# Designing a minibinder against a DUF1844 protein from Desulfurella

The starting design was a helical minibinder of 94 residues, modelled against a DUF1844 domain-containing protein from Desulfurella.

Target sequence: MTFEEFILSVAGGAYVQLGIVEDPFDNTKKIDLDMAKASIELLEMLKEKTKNNLTKDEQDLIDSIIYDLNEKYNEKQNKQVRQ

Starting binder sequence: SLAELAEELDEAYRELVKEVSKKPEYIGEVIEPVVLYDHIQTGLPIFAVGKKLAAAGLLSEEEKKELEELEKQLEEDAKEAIAEIKKLIEMLKQ

Co-folded model of the target and the binder:
């Protein structure tokens, strides 16, 4: 298991918890913002702990994942607030 | 066979991860195969243990049937994942 494979696996879980990808166990979309936030915080912690130790590709990938997940999280959170 | 599909899937997945790492702006395009791959990876060891239990005579006829159904589901999921991954690799290499 490489670093890229690991962070993609964590991201996949977050995308499922944001309701963007179906849960493969029951083929439903569900939103769990607390679990999604926990996954994003894990990725941010990994980024900090690996600071100055990643290849360019590894750094670009984790940065892109965190950026996209935060955007999606904010979109889902804003929809709940307007309700 | 499932073993051959699992090996092909692992090879394709490693290549997909390599290609998307070079073009991380495409992360949204590859996330569904990532989720499917992880799902398959949770099922493969369950199947492997089930095969050992069957060989030891420890499964009922109903449990053997459930094991056969798991095998078919894993093969179907692996075929789907391989097809999607190869299509995405082609897109990413353009």
């Amino acid at each position: 298991m490489t670093f890229e494979e690991f962070i993609l696996s964590v991201a996949g879980g977050a995308y499922v918890q944001l309701g963007i990808v179906e849960d493969p166990f029951d083929n439903t979309k569900k939103i769990d913002l607390d679990m999604a936030k926990a996954s994003i915080e894990l990725l941010e912690m990994l980024k900090e702990k690996t600071k100055n130790n990643l290849t360019k590709d590894e750094q670009d990938l984790i940065d892109s994942i965190i950026y996209d997940l935060n955007e999606k999280y904010n979109e889902k959170q804003n929809k709940q607030v307007r309700q | 066979s499932l073993a051959e599909l699992a090996e092909e899937l692992d090879e394709a997945y490693r290549e997909l991860v390599k290609e998307v790492s070079k073009k991380p702006e495409y992360i949204g395009e590859v996330i569904e195969p990532v989720v499917l791959y992880d799902h398959i990876q949770t099922g493969l060891p369950i199947f492997a243990v089930g095969k050992k239990l069957a060989a030891a005579g420890l499964l009922s006829e109903e449990e053997k049937k459930e094991l056969e159904e798991l095998e078919k589901q894993l093969e179907e999921d692996a075929k789907e994942a391989i097809a999607e991954i190869k299509k995405l690799i082609e897109m990413l290499k353009q």

Structures and outcomes alike were computed rather than measured, so every statement about binding is a prediction drawn from a modelled interface.

The binder's second helix supplied most of the contacts. Its I27 lay against target L8, I65 and D68, I31 against target G12 and Y15, and V34 against target L8. Binder V35 covered target G12, V16, V21 and P24, while binder E32 and H39 met the target loop at V21 and at P24 and F25, respectively. Binder D38 hydrogen-bonded to target S9.

From the first helix, binder V17 rested on target E4, E5 and L8, and the binder's own P24, in a loop, sat against target D60, L61 and S64. Each round mutated the template, meaning the best design so far, and was compared with it.

## Round 1: V17A and E32T

With V17A and E32T, the design ranked far lower, and the template was kept. Alanine retained contact with target E4 and E5 but no longer reached L8, while threonine only grazed target V21. Binder I27 also lost target L8, and new hydrogen bonds from binder Y13 to target E5 and S9 did not compensate. Poorer coverage of the hydrophobic L8 was a plausible cause, although neither mutation was tested alone.

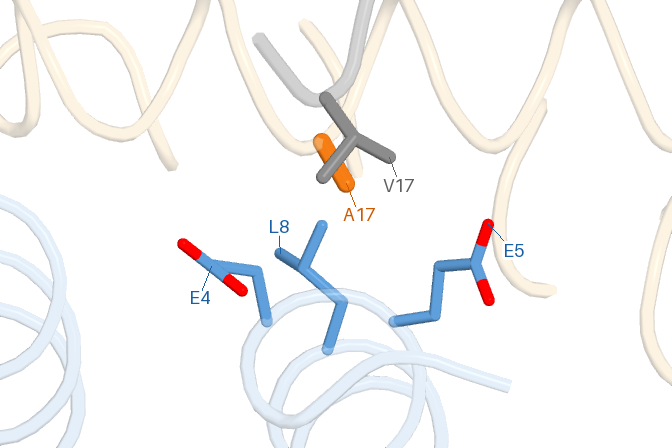
V17A is shown beside target E4, E5 and L8, with the old side chain gray, the new one orange and target residues blue. Throughout, dashed lines are the polar contacts of just the one model drawn; the description keeps to bonds found in a majority of the models.

## Round 2: V17N, P24N and D38Y

The combination of V17N, P24N and D38Y was expected to reduce affinity sharply and was discarded. It put polar amides at two nonpolar packing positions and a bulky ring where aspartate had met target S9. No reliable binding arrangement emerged, so the fault could not be located.

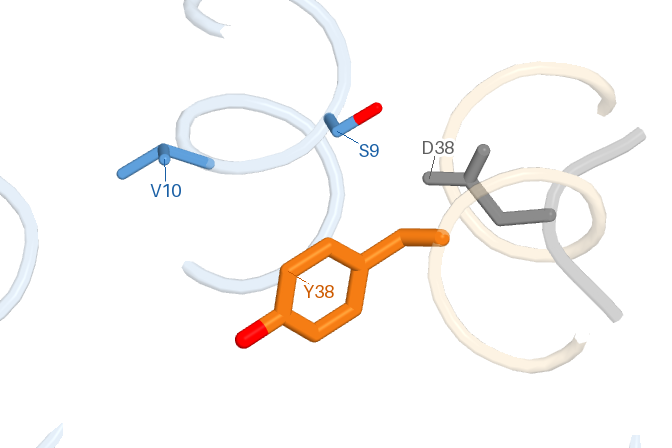
D38Y is shown with target S9 and V10.

## Round 3: R14S, I27L and L58E

Together, R14S, I27L and L58E ranked higher and gave the new template. Leucine at 27 kept target I65 but gave up L8 and D68. Position 14, in the first helix, only brushed target E5 before and after, and loop position 58 made no lasting contact. The contacts did not explain the gain.

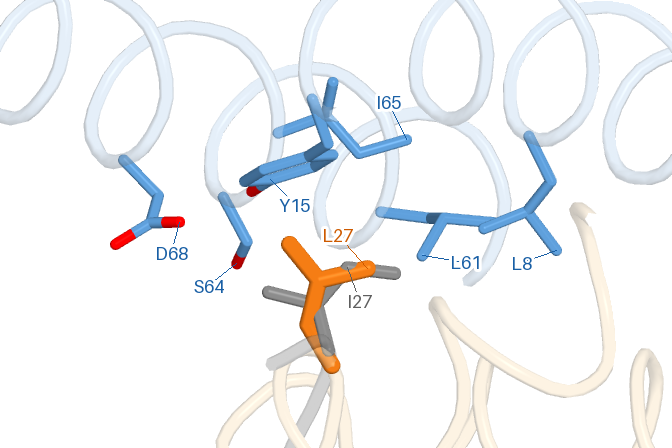
I27L is shown among target L8, Y15, L61, S64, I65 and D68.

## Round 4: V34T

On its own, V34T ranked lower and was dropped. Threonine still packed on target L8, and binder L27 picked up target S64. Because threonine resembles valine in shape but replaces a methyl with a hydroxyl, the loss suggested that this site beside L8 preferred a nonpolar partner.

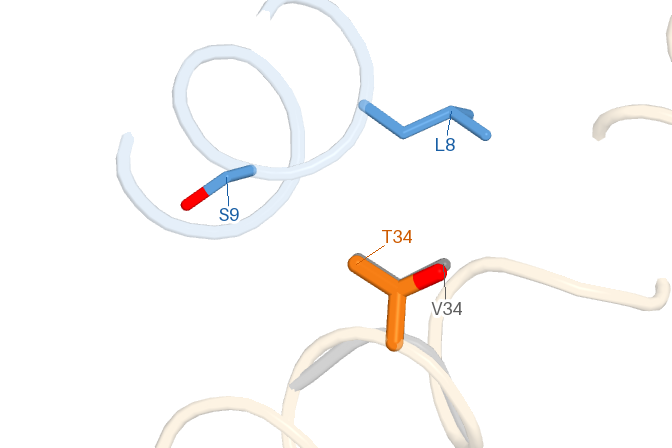
V34T is shown next to target L8 and S9.

## Round 5: Y13V, L27Y and V35S

A large drop in affinity was predicted for Y13V, L27Y and V35S, so the template stood. Binder Y13 had been peripheral, but L27 had packed on target I65 and V35 had covered the patch around target V16. Serine would offer that patch little hydrophobic surface, though without a dependable model of the complex this remained conjecture.

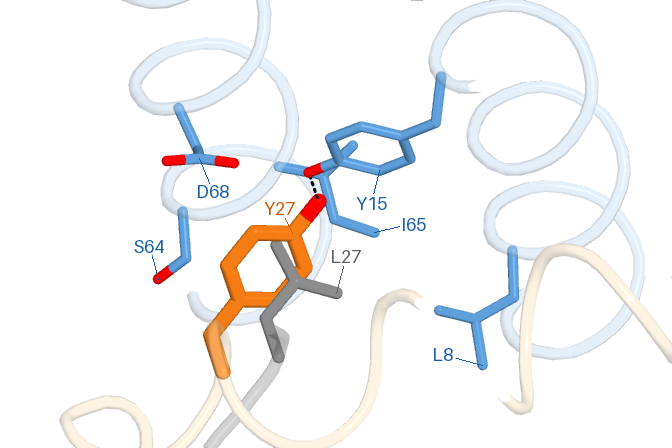
L27Y is shown with target L8, Y15, S64, I65 and D68.

## Round 6: I31K and D38S

The variant carrying I31K and D38S ranked far lower and was set aside. Lysine kept the contact with target Y15 and formed a salt bridge with target D68, but also came near the positive target K72. Serine at 38 lost the hydrogen bond to target S9. Repulsion and the cost of partly burying a charge may have outweighed the salt bridge.

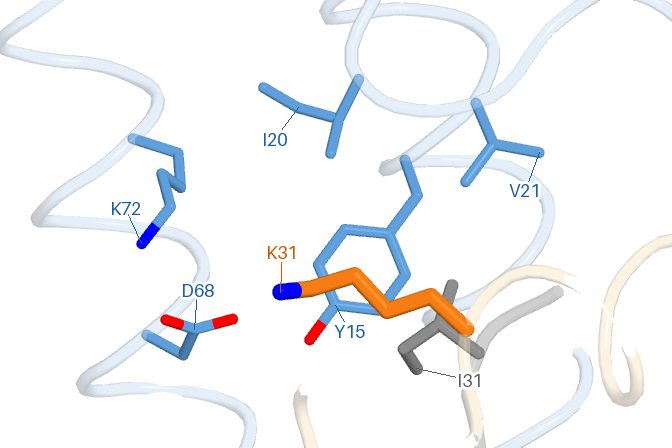
I31K is shown with target Y15, V21, D68 and K72.

## Round 7: L27I and E75R

L27I with E75R left the ranking about level, and the template was unchanged. Isoleucine touched target L61 as well as I65, and binder P24 regained target S64. Position 75, in the third helix, had no stable target contact with either charge. The added packing brought no evident benefit.

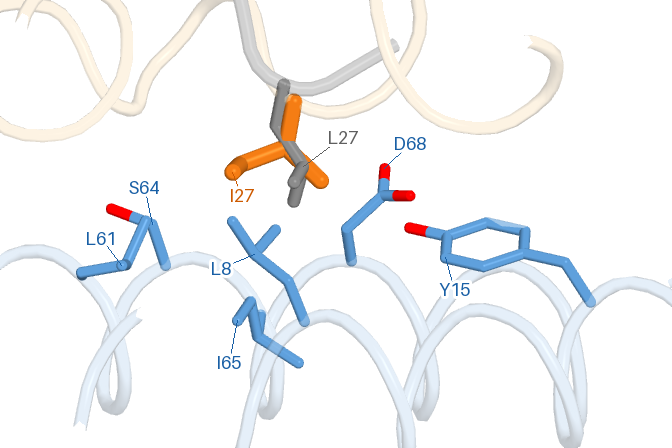
L27I is shown near target L61, S64, I65 and D68.

## Round 8: P24A, L27K and D38N

P24A, L27K and D38N were expected to reduce affinity greatly and were not retained. Alanine lost proline's packing on target D60 and L61, and lysine abandoned target I65. Asparagine hydrogen-bonded to both the side chain and backbone of target S9, and binder Y13 and Y26 gained contacts. These additions apparently could not replace the nonpolar packing on target L61 and I65.

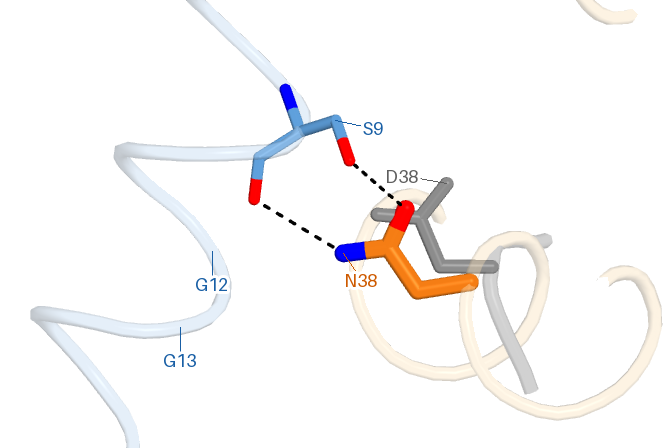
D38N is shown beside target S9, G12 and G13.

## Round 9: V20I and P33A

The pair V20I and P33A was expected to enhance affinity and was carried forward. The larger isoleucine, in the first helix, lightly touched target L61 in addition to L8. Position 33 made no steady contact, but nearby binder I31 gained target A11 and G12, and binder P24 gained target S64. Proline lacks the amide hydrogen needed for helical hydrogen bonding, so its removal may have let the second helix settle closer. Either mutation could have been responsible.

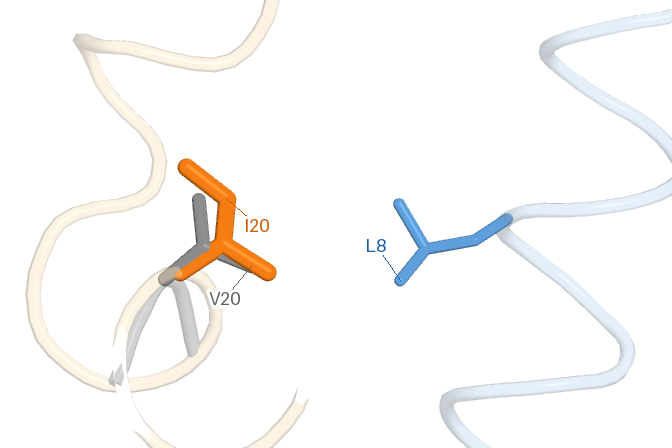
V20I is shown with target L8.

## Round 10: I20L, L27I and H39Y

After I20L, L27I and H39Y, the design ranked about the same, and the template stayed. Leucine at 20 packed more fully on target L8 and L61, isoleucine at 27 added target D68, and tyrosine preserved histidine's contacts with target P24 and F25. Binder E32 lost target V21. These conservative exchanges seemed to be tolerated as a group.

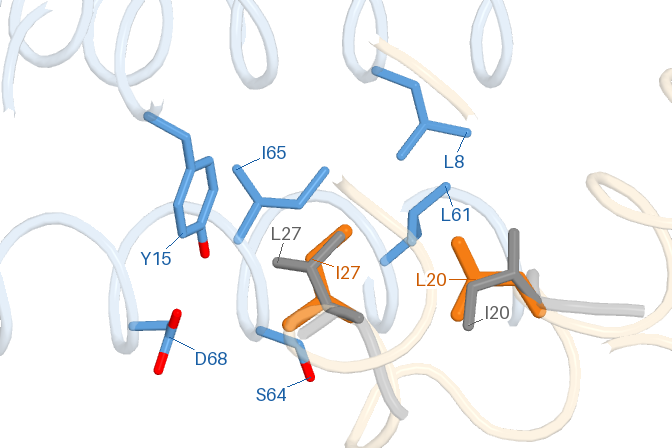
L27I and I20L are shown with target L8, L61, I65 and D68.

## Round 11: L53K

The single mutation L53K ranked higher and entered the template. Neither residue at this second-helix position made steady contact with the target, so the interface offered no direct explanation. Lysine may have suited the binder's surface better, or offered a distant attraction to the acidic target.

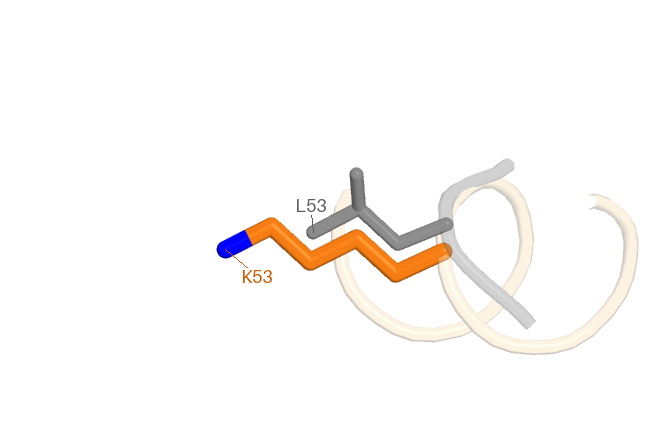
L53K is shown with no target residue close enough to draw.

## Round 12: E32D and V35L

E32D and V35L were expected to reduce affinity and were left behind. The shorter aspartate scarcely reached target V21, and leucine lost V21 while keeping target G12, V16 and P24. Despite some gains elsewhere, binder D38 stopped packing on target S9, and binder H39 on target P24. The bulkier leucine may have propped this stretch of helix away from the target.

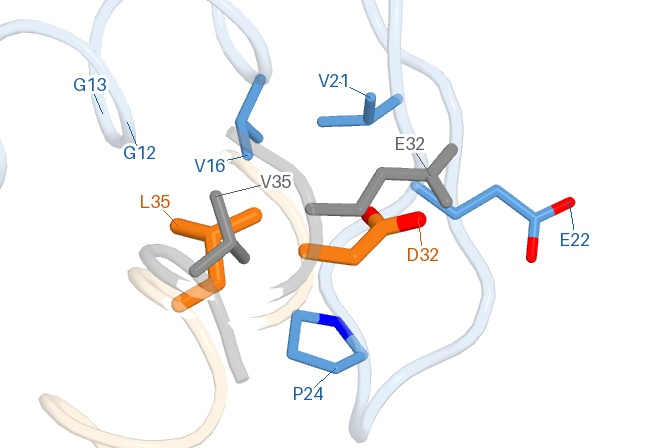
V35L and E32D are shown with target G12, V16, V21 and P24.

## Round 13: Y13F, L27Y and D38E

The set Y13F, L27Y and D38E ranked far lower and was rejected. Tyrosine at 27 packed on target L8, Y15, I65 and D68 and hydrogen-bonded to Y15 and D68. Phenylalanine packed on target E5, and glutamate kept the bond to target S9, while binder P24 lost target S64. The contacts did not account for so large a fall. Both variants containing Y27 fared badly, hinting at a poor fit, but each carried other mutations.

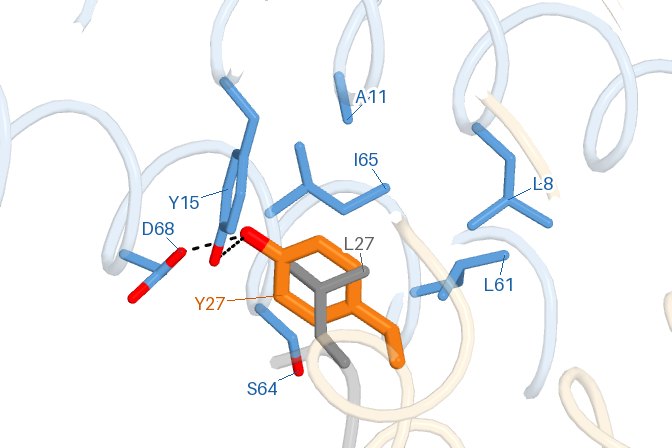
L27Y is shown among target L8, Y15, I65 and D68.

## Round 14: L27I

Alone, L27I left predicted affinity essentially unchanged, so leucine remained. Isoleucine kept target I65 and added D68. The two aliphatic residues appeared interchangeable, which suggested that the gain in round 3 had come from R14S, L58E or both.

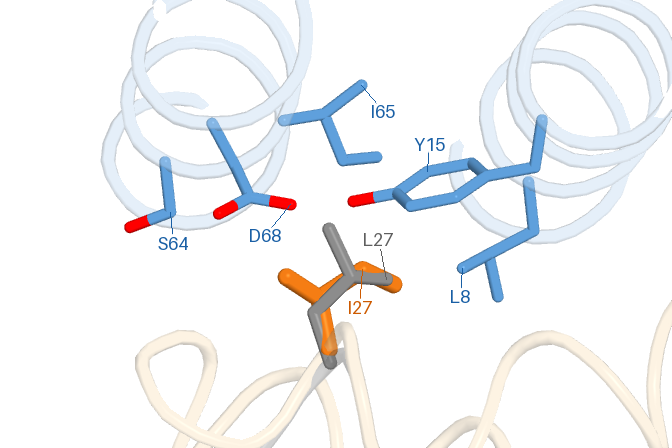
L27I is shown with target L8, Y15, S64, I65 and D68.

## Round 15: S21A

S21A ranked level with the template and was not adopted. Both residues, late in the first helix, only skimmed target E4, D57 and L61, so the hydroxyl seemed to contribute little.

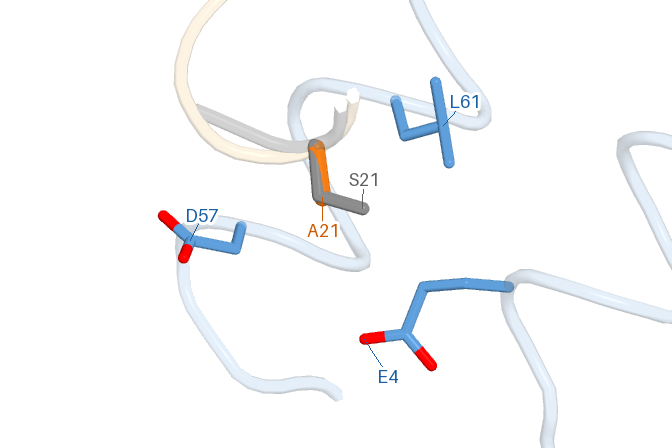
S21A is shown near target E4, D57 and L61.

## Round 16: K22L

No appreciable change in affinity was expected from K22L, and lysine was kept. Either side chain made only glancing contact with target D57, suggesting that the opposite charges had not formed an important pair.

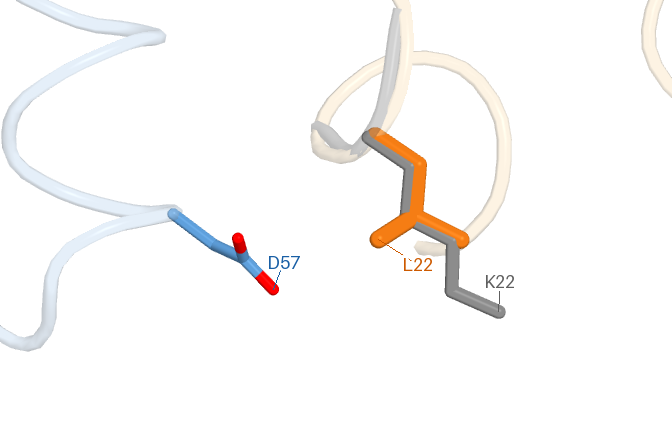
K22L is shown beside target D57.

## Round 17: L27I, I31M and D38G

L27I, I31M and D38G together ranked about the same, leaving the template in place. Isoleucine again added target D68, and methionine held target A11 and Y15 but lost G12. Glycine gave up target S9 altogether. That hydrogen bond was thus dispensable in this combination, making I31K the likelier cause of the loss in round 6.

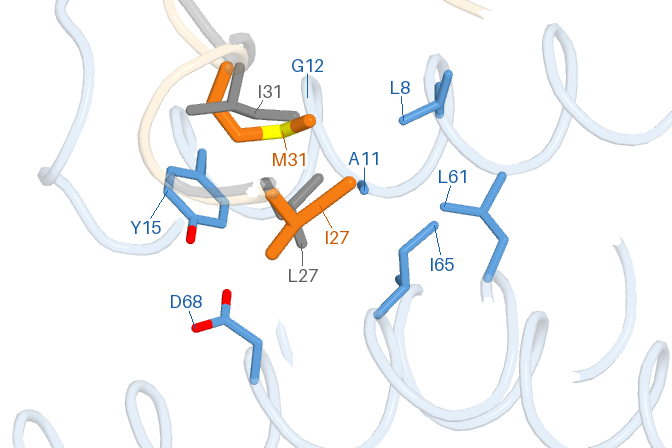
I31M and L27I are shown with target A11, G12, Y15, I65 and D68.

## Round 18: V17A, I20V and V35L

With V17A, I20V and V35L, the design ranked far lower and did not replace the template. Alanine made only faint contact with target E4, E5 and L8, although valine at 20 packed on L8 and binder Y13 and S21 gained contacts. As in round 12, leucine at 35 lost target V21, and packing by binder E32, D38 and H39 weakened. The recurring pattern pointed to a size limit at 35, perhaps compounded by too small a residue at 17.

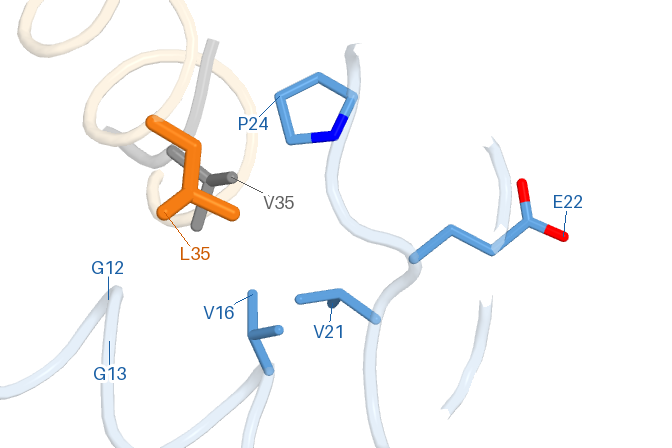
V35L is shown with target G12, V16, V21 and P24.

## The final design

The best design was the template from round 11, carrying R14S, V20I, I27L, P33A, L53K and L58E. It ranked far higher than the start, and its interface was predicted with confidence.

Final binder sequence: SLAELAEELDEAYSELVKEISKKPEYLGEVIEAVVLYDHIQTGLPIFAVGKKKAAAGELSEEEKKELEELEKQLEEDAKEAIAEIKKLIEMLKQ

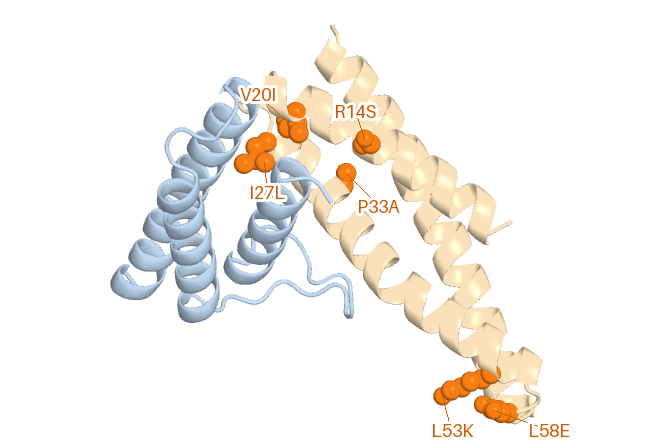
The final complex is shown with the target pale blue, the binder pale orange and side chains that differ from the start as orange spheres.

## What this target wants from a binder

The predictions favored a largely nonpolar interface built on binder positions 17, 24, 27, 31, 34 and 35. They supported valines at 17 and 34 against target L8, proline at 24 against target L61, and leucine or isoleucine at 27 against target I65. Position 31 suited isoleucine, and apparently methionine, against target A11 and Y15, while 35 suited a compact valine against target G12, V16 and V21.

At the rim, binder E32 and either histidine or tyrosine at 39 met the target loop, and the bond from binder D38 to target S9 appeared optional. Gains came with mutations at the edge of the interface or away from it, including L53K and the pairing of V20I with P33A.

The predictions disfavored a hydroxyl at 34. With less certainty, because the mutations came in groups, they also disfavored alanine or asparagine at 17 or 24, lysine at 27 or 31, tyrosine at 27, and serine or leucine at 35. Added hydrogen bonds and a salt bridge did not rescue the designs in which these packing positions were disturbed.